Designing an antibody Fv against emfourin

How does an antibody grip a surface where small nonpolar patches lie among polar and charged groups? Covering the patches sheds water favorably, but any polar group buried along the way needs a new partner. That is the problem posed by this site, a set of strands and a neighboring loop on the protealysin inhibitor emfourin from an unclassified Zunongwangia. However plausible they look, all structures and binding effects described here are computed, and none is measured.

The target sequence, possibly one domain of the protein, is: MKIHCAKSGGFMGRLQSCTLELDELNPSENEAFKEVVKKKDLRDENARDSFVYCFSFEENNIPKEINIEESLIQENMQAFIDKVNSKLT

The starting Fv is: VH: QVQLVQSGAEVRKPGASTKVSCKASGYTFTDFAIHWVRQAPGQGLEWMGIIRIYFGYTTYAQKLQGRVTMTRDTSTSTVYMELSSLRSEDTAVYYCARPPDDTTLQLSGLEYWGQGTLVTVSS VL: QSVLTQPSSVSGTPGQRVTISCSGSSSIIDPFGVNWYQQLPGTAPKLLIYGNNNRPSGVPDRFSGSKSGTSASLAISGLQSEDEADYYCAAVDVSVFTYVFGGGTKLTVL

Predicted complex (target, then binder):
């Protein structure tokens, strides 16, 4: 399964992206990704110039998109977010 | 019924700006992104960009980066597309469009379309 | 130049099957598949096919889509005079998170 990742925003206004294979994730990264998949879209109404992460993938052959403002990333997601950040270009 | 109703036709001079509106009804406005697509006379479809309504963030076609701005007003369920530094080649019909009901993927097929807004750029 | 390549025109006679091709790089064609639009003169485009082979409700089953190797195809069976229109393929470019249309194909029904 491929996970298409984008990071948008910040005061530079740049889009960075990468594509991950699910089998590239170590166990802690995989558990963190499962926590991301449980989320509904999260927005911090007070955030200005913050980054938004967008993850697009298929779950049971259904395309899905999840959007999370950086300020709302939880500790149990961080291993996956760190993996994403290491691959963003 | 999902409806996207756009503002009326416009005539502009080169170097000016245009701002086209798209009022949405018949669904929860913040649940779906709005795309903008234009078509010059006798030409094909050109994707301009997307605004994700809930978050307010945008992605634009690279050719238009720096000239296009998309915004939304959730209190009126309206999206705006502004194109600046107009040239004659910006003469086109401008469409807003929305993804299908059953997807969370916003960069997807475009099921619902506005009626189109003709913007003519002439001296 | 479009990054999705379509023939400029195709033709057929009533009752025939015609196909319209759409080709592009794998980073565009593969991730979420190809969508197809019909555009009648003076009207907004209509979504016919999404994700290579899915039909929205209300689209006749004589419209079908497929993907083979480096390209996608729209097939129209039982060609009718009202099928005369412009047809566009489109897909997501996941490398930059944008949407891309092909150049369009004019279908003439002889």
């Amino acid at each position: 399964m491929k996970i298409h990742c984008a990071k948008s925003g910040g005061f530079m206004g740049r889009l960075q992206s990468c594509t991950l294979e699910l089998d590239e994730l170590n166990p802690s990264e995989n558990e963190a990704f499962k926590e991301v998949v449980k989320k509904k879209d999260l927005r911090d109404e007070n955030a200005r110039d913050s980054f938004v992460y967008c993850f697009s993938f298929e779950e049971n052959n259904i395309p899905k998109e999840i959007n999370i403002e950086e300020s709302l990333i939880q500790e149990n997601m961080q291993a996956f977010i760190d993996k994403v950040n290491s691959k963003l270009t | 019924q999902v409806q996207l109703v756009q503002s009326g036709a416009e005539v502009r001079k080169p170097g000016a700006s245009t701002k086209v509106s798209c009022k949405a009804s018949g669904y929860t406005f913040t649940d779906f992104a709005i795309h903008w697509v234009r078509q010059a006379p006798g030409q094909g479809l050109e994707w301009m960009g997307i605004i994700r309504i809930y978050f307010g963030y945008t992605t634009y076609a690279q050719k238009l980066q720096g000239r296009v701005t998309m915004t939304r007003d959730t209190s009126t369920s309206t999206v705006y597309m502004e194109l600046s530094s107009l040239r004659s080649e910006d003469t086109a019909v401008y469409y807003c469009a929305r993804p299908p009901d059953d997807t969370t993927l916003q960069l997807s097929g475009l099921e619902y379309w506005g009626q189109g807004t003709l913007v003519t750029v002439s001296s | 130049q479009s990054v999705l390549t379509q023939p400029s025109s195709v033709s057929g006679t009533p009752g025939q099957r015609v196909t319209i091709s759409c080709s592009g790089s794998s980073s565009i064609i593969d991730p979420f598949g190809v969508n197809w639009y019909q555009q009648l003169p003076g009207t907004a485009p209509k979504l016919l096919i999404y994700g290579n082979n899915n039909r929205p409700s209300g689209v006749p089953d004589r419209f079908s889509g497929s993907k083979s190797g480096t390209s996608a195809s729209l097939a129209i069976s039982g060609l009718q005079s009202e099928d005369e229109a412009d047809y566009y393929c489109a897909a997501v470019d996941v490398s930059v998170f944008t949407y891309v249309f092909g150049g369009g194909t004019k279908l003439t029904v002889l």

Numbering runs sequentially along each chain. At the outset, heavy-chain CDR-H2 meets target D41, R43, E65 and N67, CDR-H3 lies against target P63 and E65, and light-chain CDR-L1 and CDR-L3 gather around target H4. Each step is compared with the parent sequence, the best design up to that point.

Is heavy-chain Y54→S with light-chain S95→T a predicted upgrade? No, more of a sidegrade, and the parent sequence stays. In CDR-H2, the tyrosine rests against target R43, which serine hardly reaches. In CDR-L3, threonine keeps the hydrogen bond to target S17, since that bond uses the binder's backbone. Heavy-chain Y57 loses its hydrogen bond to target N67. The substitutions could each be neutral or could offset one another.

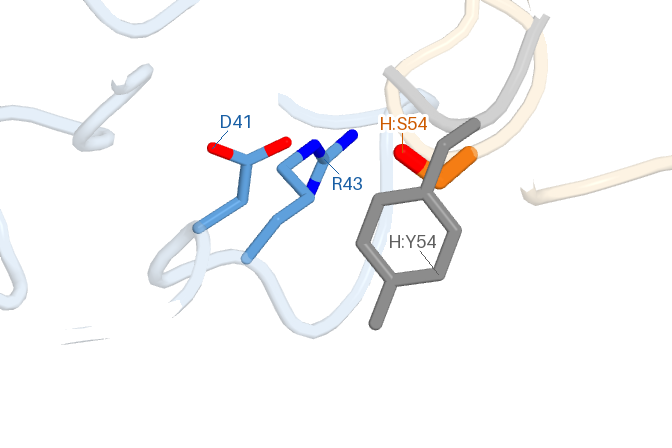
Heavy-chain Y54→S is shown near target D41 and R43, with the old side chain gray, the new one orange and target residues blue. Only one of the repeated predictions is pictured each time, with dashes for its possible hydrogen bonds; a bond that most other predictions lack is treated as absent in the text.

After heavy-chain T59→L, is the binder predicted to attach better than before? No, it attaches far less well in the model. This CDR-H2 threonine has no stable contact with the target, yet leucine leaves the complex without a reliable pose. Lost contacts cannot explain this, though the larger side chain may disturb its neighbors.

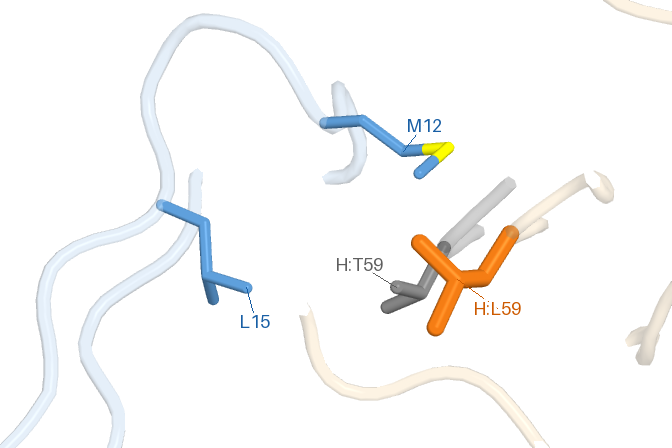
Heavy-chain T59→L is shown with target M12 and L15.

Should heavy-chain L107→H be considered a gain-of-binding variant? No, it is predicted to lose a great deal of binding. The CDR-H3 leucine only grazes target E65, and with histidine the binder's placement becomes uncertain. A polar ring may be a poor substitute for a nonpolar side chain that supports the loop.

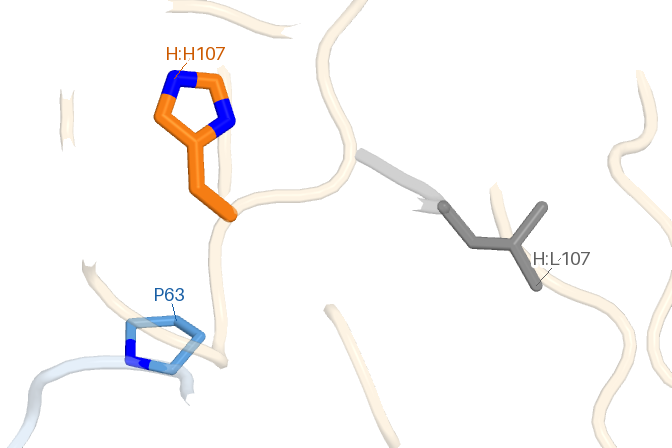
Heavy-chain L107→H is overlaid on the parent pose near target P63.

Does heavy-chain L107→R help or hurt? It hurts predicted binding badly. Arginine could in principle pair with target E65, which leucine just brushes, but no dependable pose emerges. Having an opposite charge nearby is evidently not enough.

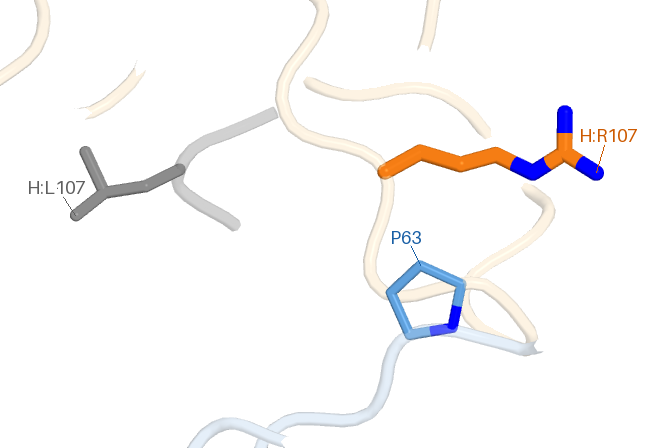
Heavy-chain L107→R is overlaid on the parent pose near target P63.

Is heavy-chain R52→N an upgrade? No, it is a large predicted downgrade. The CDR-H2 arginine forms a salt bridge with target E65, whereas the asparagine variant has no trustworthy pose. Shorter and uncharged, asparagine probably cannot satisfy that carboxylate in the same way.

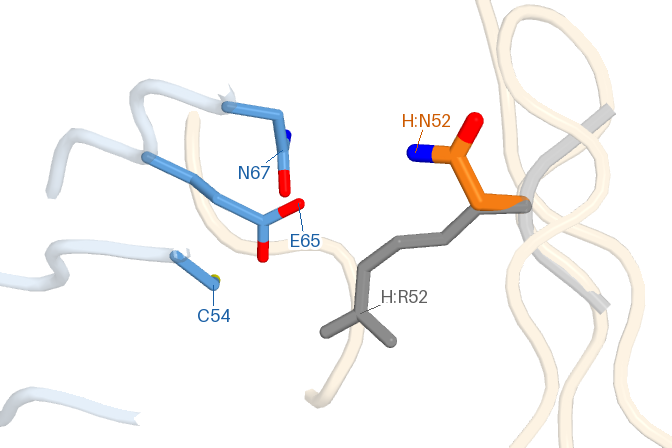
Heavy-chain R52→N is overlaid on the parent pose with target C54, E65 and N67.

Does the binder attach better after heavy-chain L107→G? No, it is expected to attach much less well, and again its position is unresolved. Glycine removes the side chain and adds flexibility. Since histidine, arginine and glycine all fare poorly, leucine's nonpolar bulk probably matters for the shape of CDR-H3, despite its faint touch on target E65.

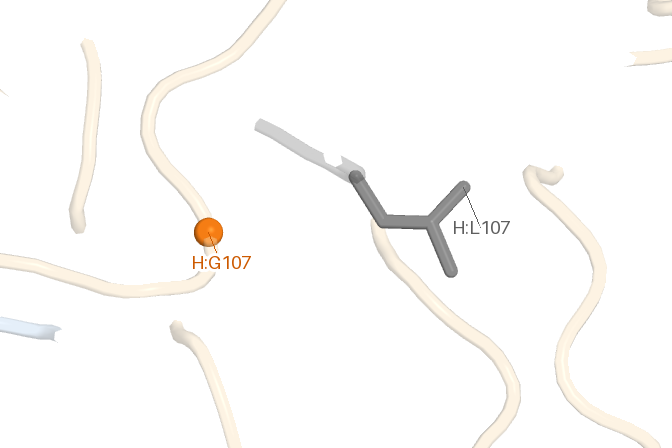
Heavy-chain L107→G is overlaid on the parent pose, with no target residue close enough to draw.

Does heavy-chain T59→D count as a gain-of-binding variant? No, predicted binding falls sharply, and no convincing pose remains. Threonine has no lasting target contact to lose. With both a greasy and an acidic replacement doing badly, its small, β-branched shape may be what suits the strand that carries it.

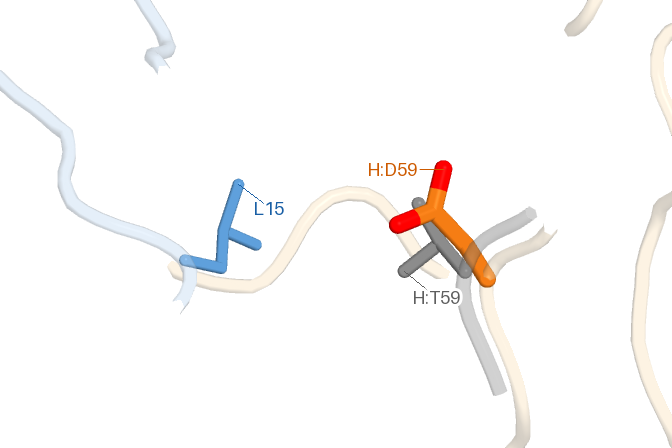
Heavy-chain T59→D is shown with target L15.

Does heavy-chain L105→F help or hurt? It helps in the prediction and joins the parent sequence. At this CDR-H3 position leucine lies against target P63, while phenylalanine covers both P63 and S56. Aromatic faces sit well against proline rings, and the broader side chain plausibly fills more of this patch.

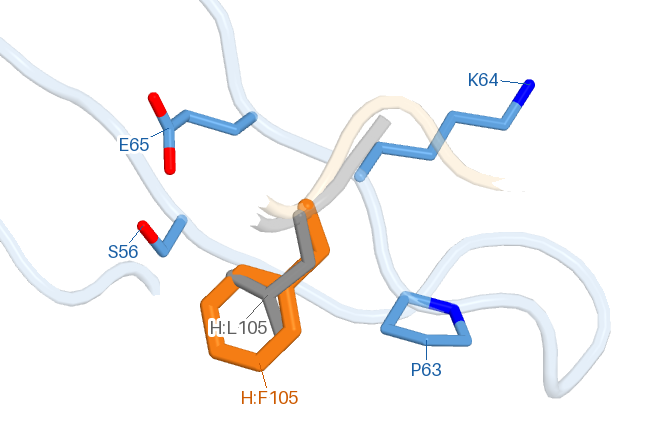
Heavy-chain L105→F is shown with target S56, P63, K64 and E65.

Is heavy-chain Y57→Q with light-chain F97→I an upgrade? No, the model makes it a steep downgrade. The CDR-H2 tyrosine contacts target S8, V52 and N67 and hydrogen-bonds to N67, but glutamine offers only a hydrogen bond to S8. The CDR-L3 phenylalanine spreads across target H4, C5, A6, L15 and S17, while isoleucine retains only A6. Both lose the reach of a flat ring, and the blame cannot be divided between them.

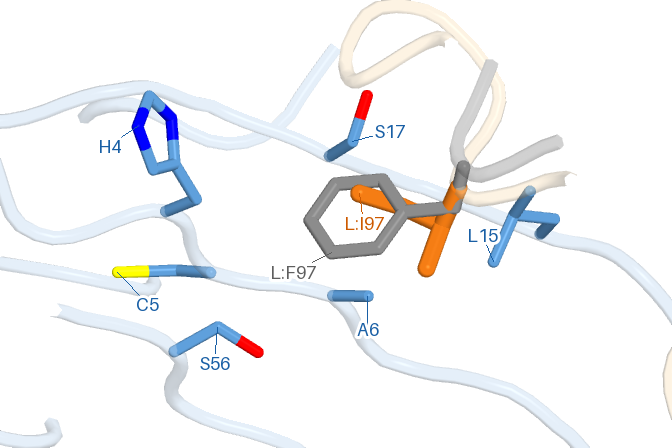
Light-chain F97→I is shown with target H4, C5, A6, L15, S17 and S56.

After heavy-chain Y54→G and light-chain S95→I, does the binder attach better? Yes, it is predicted to attach better, and both substitutions are carried forward. In the current parent, the tyrosine leans on target D41, L42 and R43 and hydrogen-bonds to the R43 backbone. Glycine gives up that packing and bonds to R43 through its own backbone. Isoleucine preserves serine's backbone bond to target S17. This step alone cannot say which substitution is responsible.

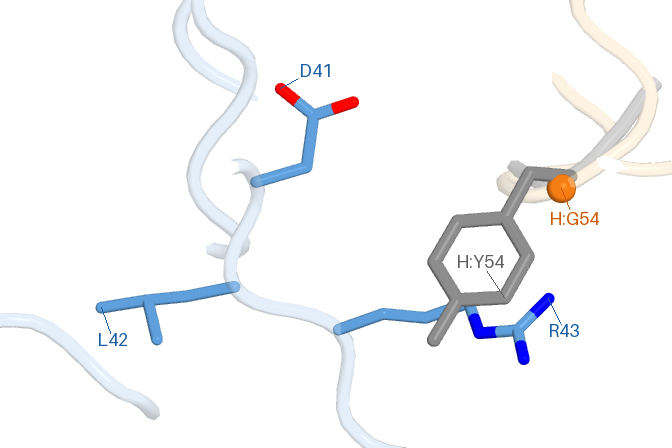
Heavy-chain Y54→G is shown with target D41, L42 and R43.

Should heavy-chain R52→K with light-chain I95→V be considered a gain-of-binding variant? No, the computed loss is large. Lysine keeps the salt bridge to target E65 and adds a hydrogen bond to N67, and valine keeps the backbone bond to target S17. However, heavy-chain Y57 loses its contact with target S8 and its bond to N67, bonding instead to the target S50 backbone. Light-chain F32 also parts from target E58. Arginine's flat guanidinium may organize its neighbors in a way that charge alone cannot, although the valine could contribute too.

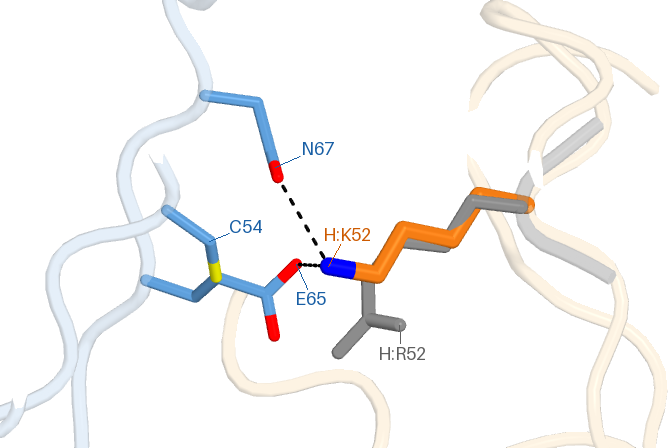
Heavy-chain R52→K is shown with target C54, E65 and N67.

Does heavy-chain F55→I with light-chain F97→Y help or hurt? The pair hurts predicted binding severely. The CDR-H2 phenylalanine spans target D41, L42, R43, V52, N67 and E69, of which isoleucine keeps R43, N67 and E69. Light-chain Y97 trades contact with target S17 for C54 and hydrogen-bonds to the backbone of target H4 and C5. Heavy-chain R52 settles against target E65, but heavy-chain Y57 loses its bond to target N67. The new contacts apparently fail to repay the losses, though neither substitution is tested alone here.

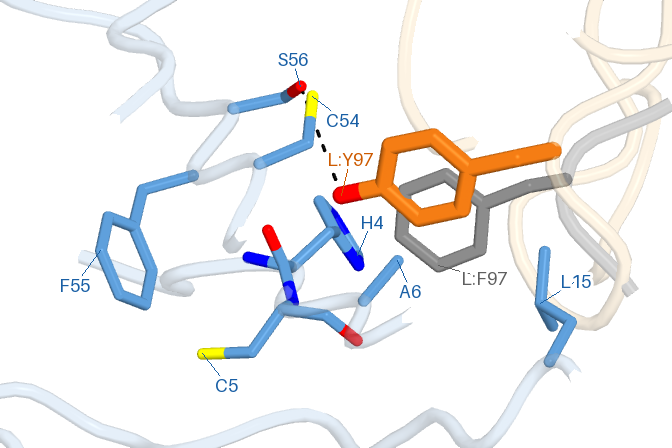
Light-chain F97→Y is shown with target H4, C5, A6, L15, C54, F55 and S56.

Is heavy-chain G54→Y an upgrade? No, it is a predicted downgrade. Restoring tyrosine replaces the backbone hydrogen bond to target R43 with side-chain packing against that residue. This isolates a benefit of glycine, which perhaps lets CDR-H2 approach the target loop more comfortably.

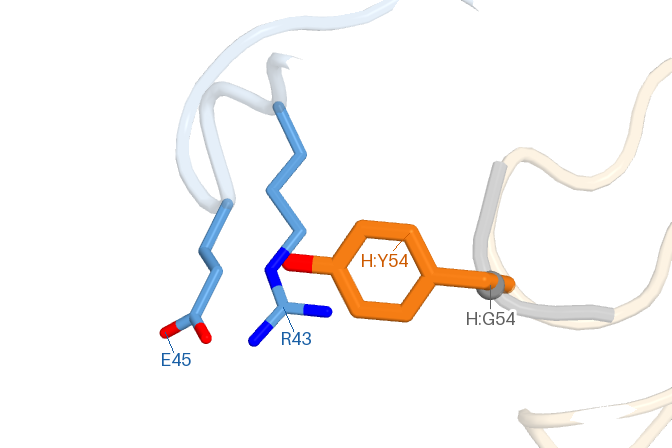
Heavy-chain G54→Y is shown with target R43 and E45.

Does the binder attach better after light-chain V96→L? Yes, the model has it attaching better, and the leucine enters the parent sequence. Both side chains only skim target L15, but neighboring light-chain F97 gains contact with target C54. The benefit may therefore be indirect, with leucine adjusting CDR-L3 so that the ring seats more fully.

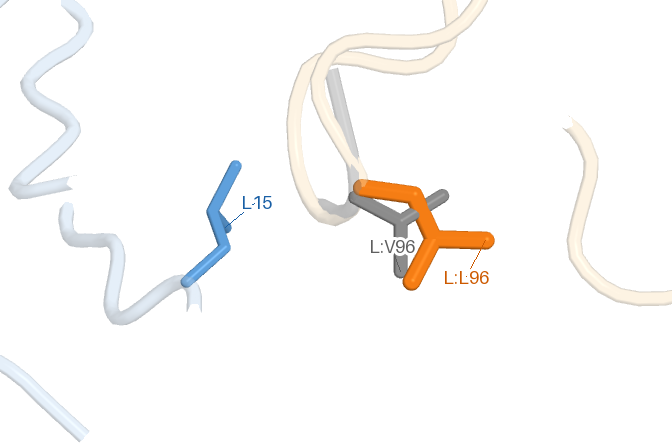
Light-chain V96→L is shown with target L15.

Is heavy-chain T59→L with light-chain P31→R a gain-of-binding variant? No, it is expected to lose binding heavily. Leucine, like threonine in this parent, scarcely meets target L15. In CDR-L1, arginine keeps proline's contact with target H4 and reaches target K2, bringing like charges together. Heavy-chain Y57 loses its packing against target N67, and light-chain F97 leaves target C54. Because the leucine fares badly by itself in an earlier step, the arginine's effect is unclear.

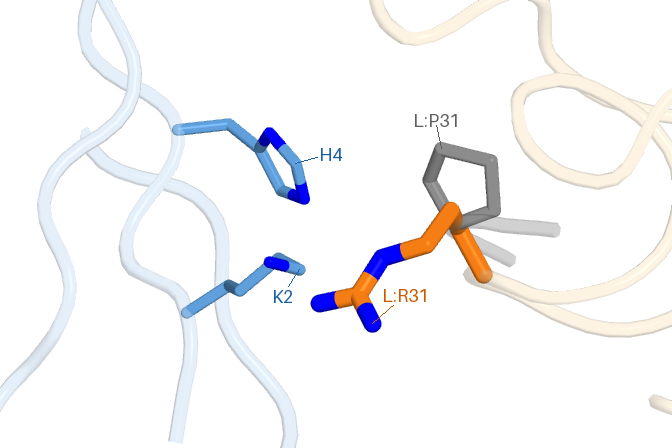
Light-chain P31→R is shown with target K2 and H4.

Does heavy-chain F55→L help or hurt? It hurts greatly in the prediction. Leucine holds on to target R43 and N67 but gives up D41, L42, V52 and E69, and heavy-chain Y57 loses both its packing and its hydrogen bond with target N67. Hydrophobicity alone seems insufficient: the ring probably bridges the target's loop and strands while steadying the nearby tyrosine.

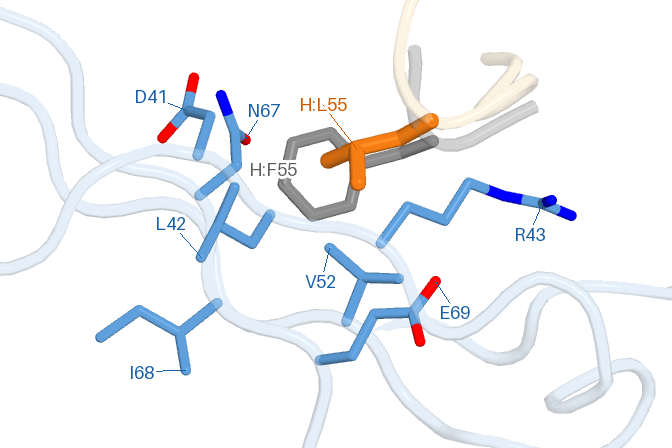
Heavy-chain F55→L is shown with target D41, L42, R43, V52, N67, I68 and E69.

Is light-chain I95→S an upgrade? No, it is a modelled downgrade. The backbone bond to target S17 survives, but light-chain P31 slips from target H4 and light-chain F97 from target C54. Isoleucine thus has value of its own, perhaps because its bulk keeps the light-chain loops in place.

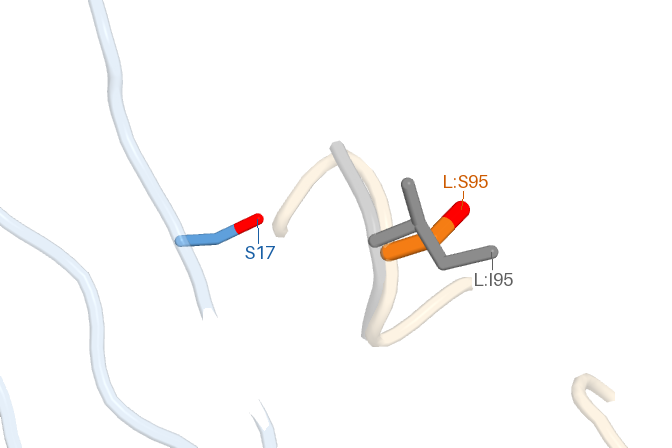
Light-chain I95→S is shown with target S17.

The best design overall carries heavy-chain Y54→G and L105→F with light-chain S95→I and V96→L. It is predicted to bind far better than the starting Fv, with a confidently modelled interface.

Its sequence is: VH: QVQLVQSGAEVRKPGASTKVSCKASGYTFTDFAIHWVRQAPGQGLEWMGIIRIGFGYTTYAQKLQGRVTMTRDTSTSTVYMELSSLRSEDTAVYYCARPPDDTTFQLSGLEYWGQGTLVTVSS VL: QSVLTQPSSVSGTPGQRVTISCSGSSSIIDPFGVNWYQQLPGTAPKLLIYGNNNRPSGVPDRFSGSKSGTSASLAISGLQSEDEADYYCAAVDVILFTYVFGGGTKLTVL

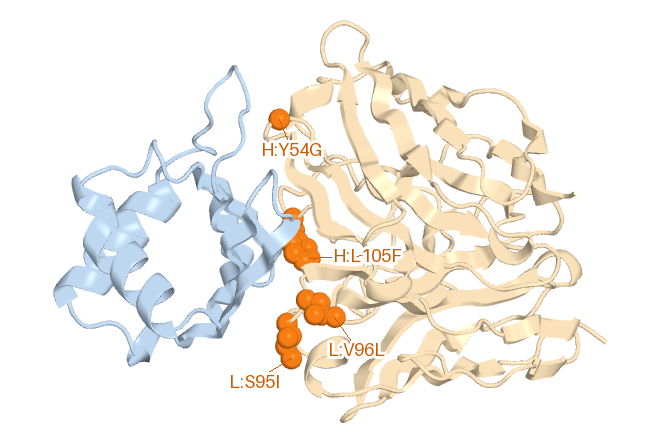
The final complex is shown with the target pale blue, the binder pale orange and the side chains that differ from the start as orange spheres.

For this target, the predictions favor broad aromatic side chains around a polar anchor. Heavy-chain R52 pairs with target E65, whose hydrogen bonds also involve heavy-chain T104 and Q106. Heavy-chain F55 spans the target's D41 to R43 loop and adjacent strands, and heavy-chain F105 covers target S56 and P63. Heavy-chain Y57 at target N67 and light-chain F97 across target H4 to A6 and C54 also look worth keeping, though they are only changed in paired substitutions. Light-chain P31, F32 and V94 complete the cover over target H4.

Around these contacts, the predictions favor glycine at heavy-chain 54, threonine at heavy-chain 59, leucine at heavy-chain 107, and bulky aliphatic side chains at light-chain 95 and 96. They argue against trading the interface rings for aliphatic groups, shortening the anchoring arginine, or assuming that a residue with little target contact is free to change.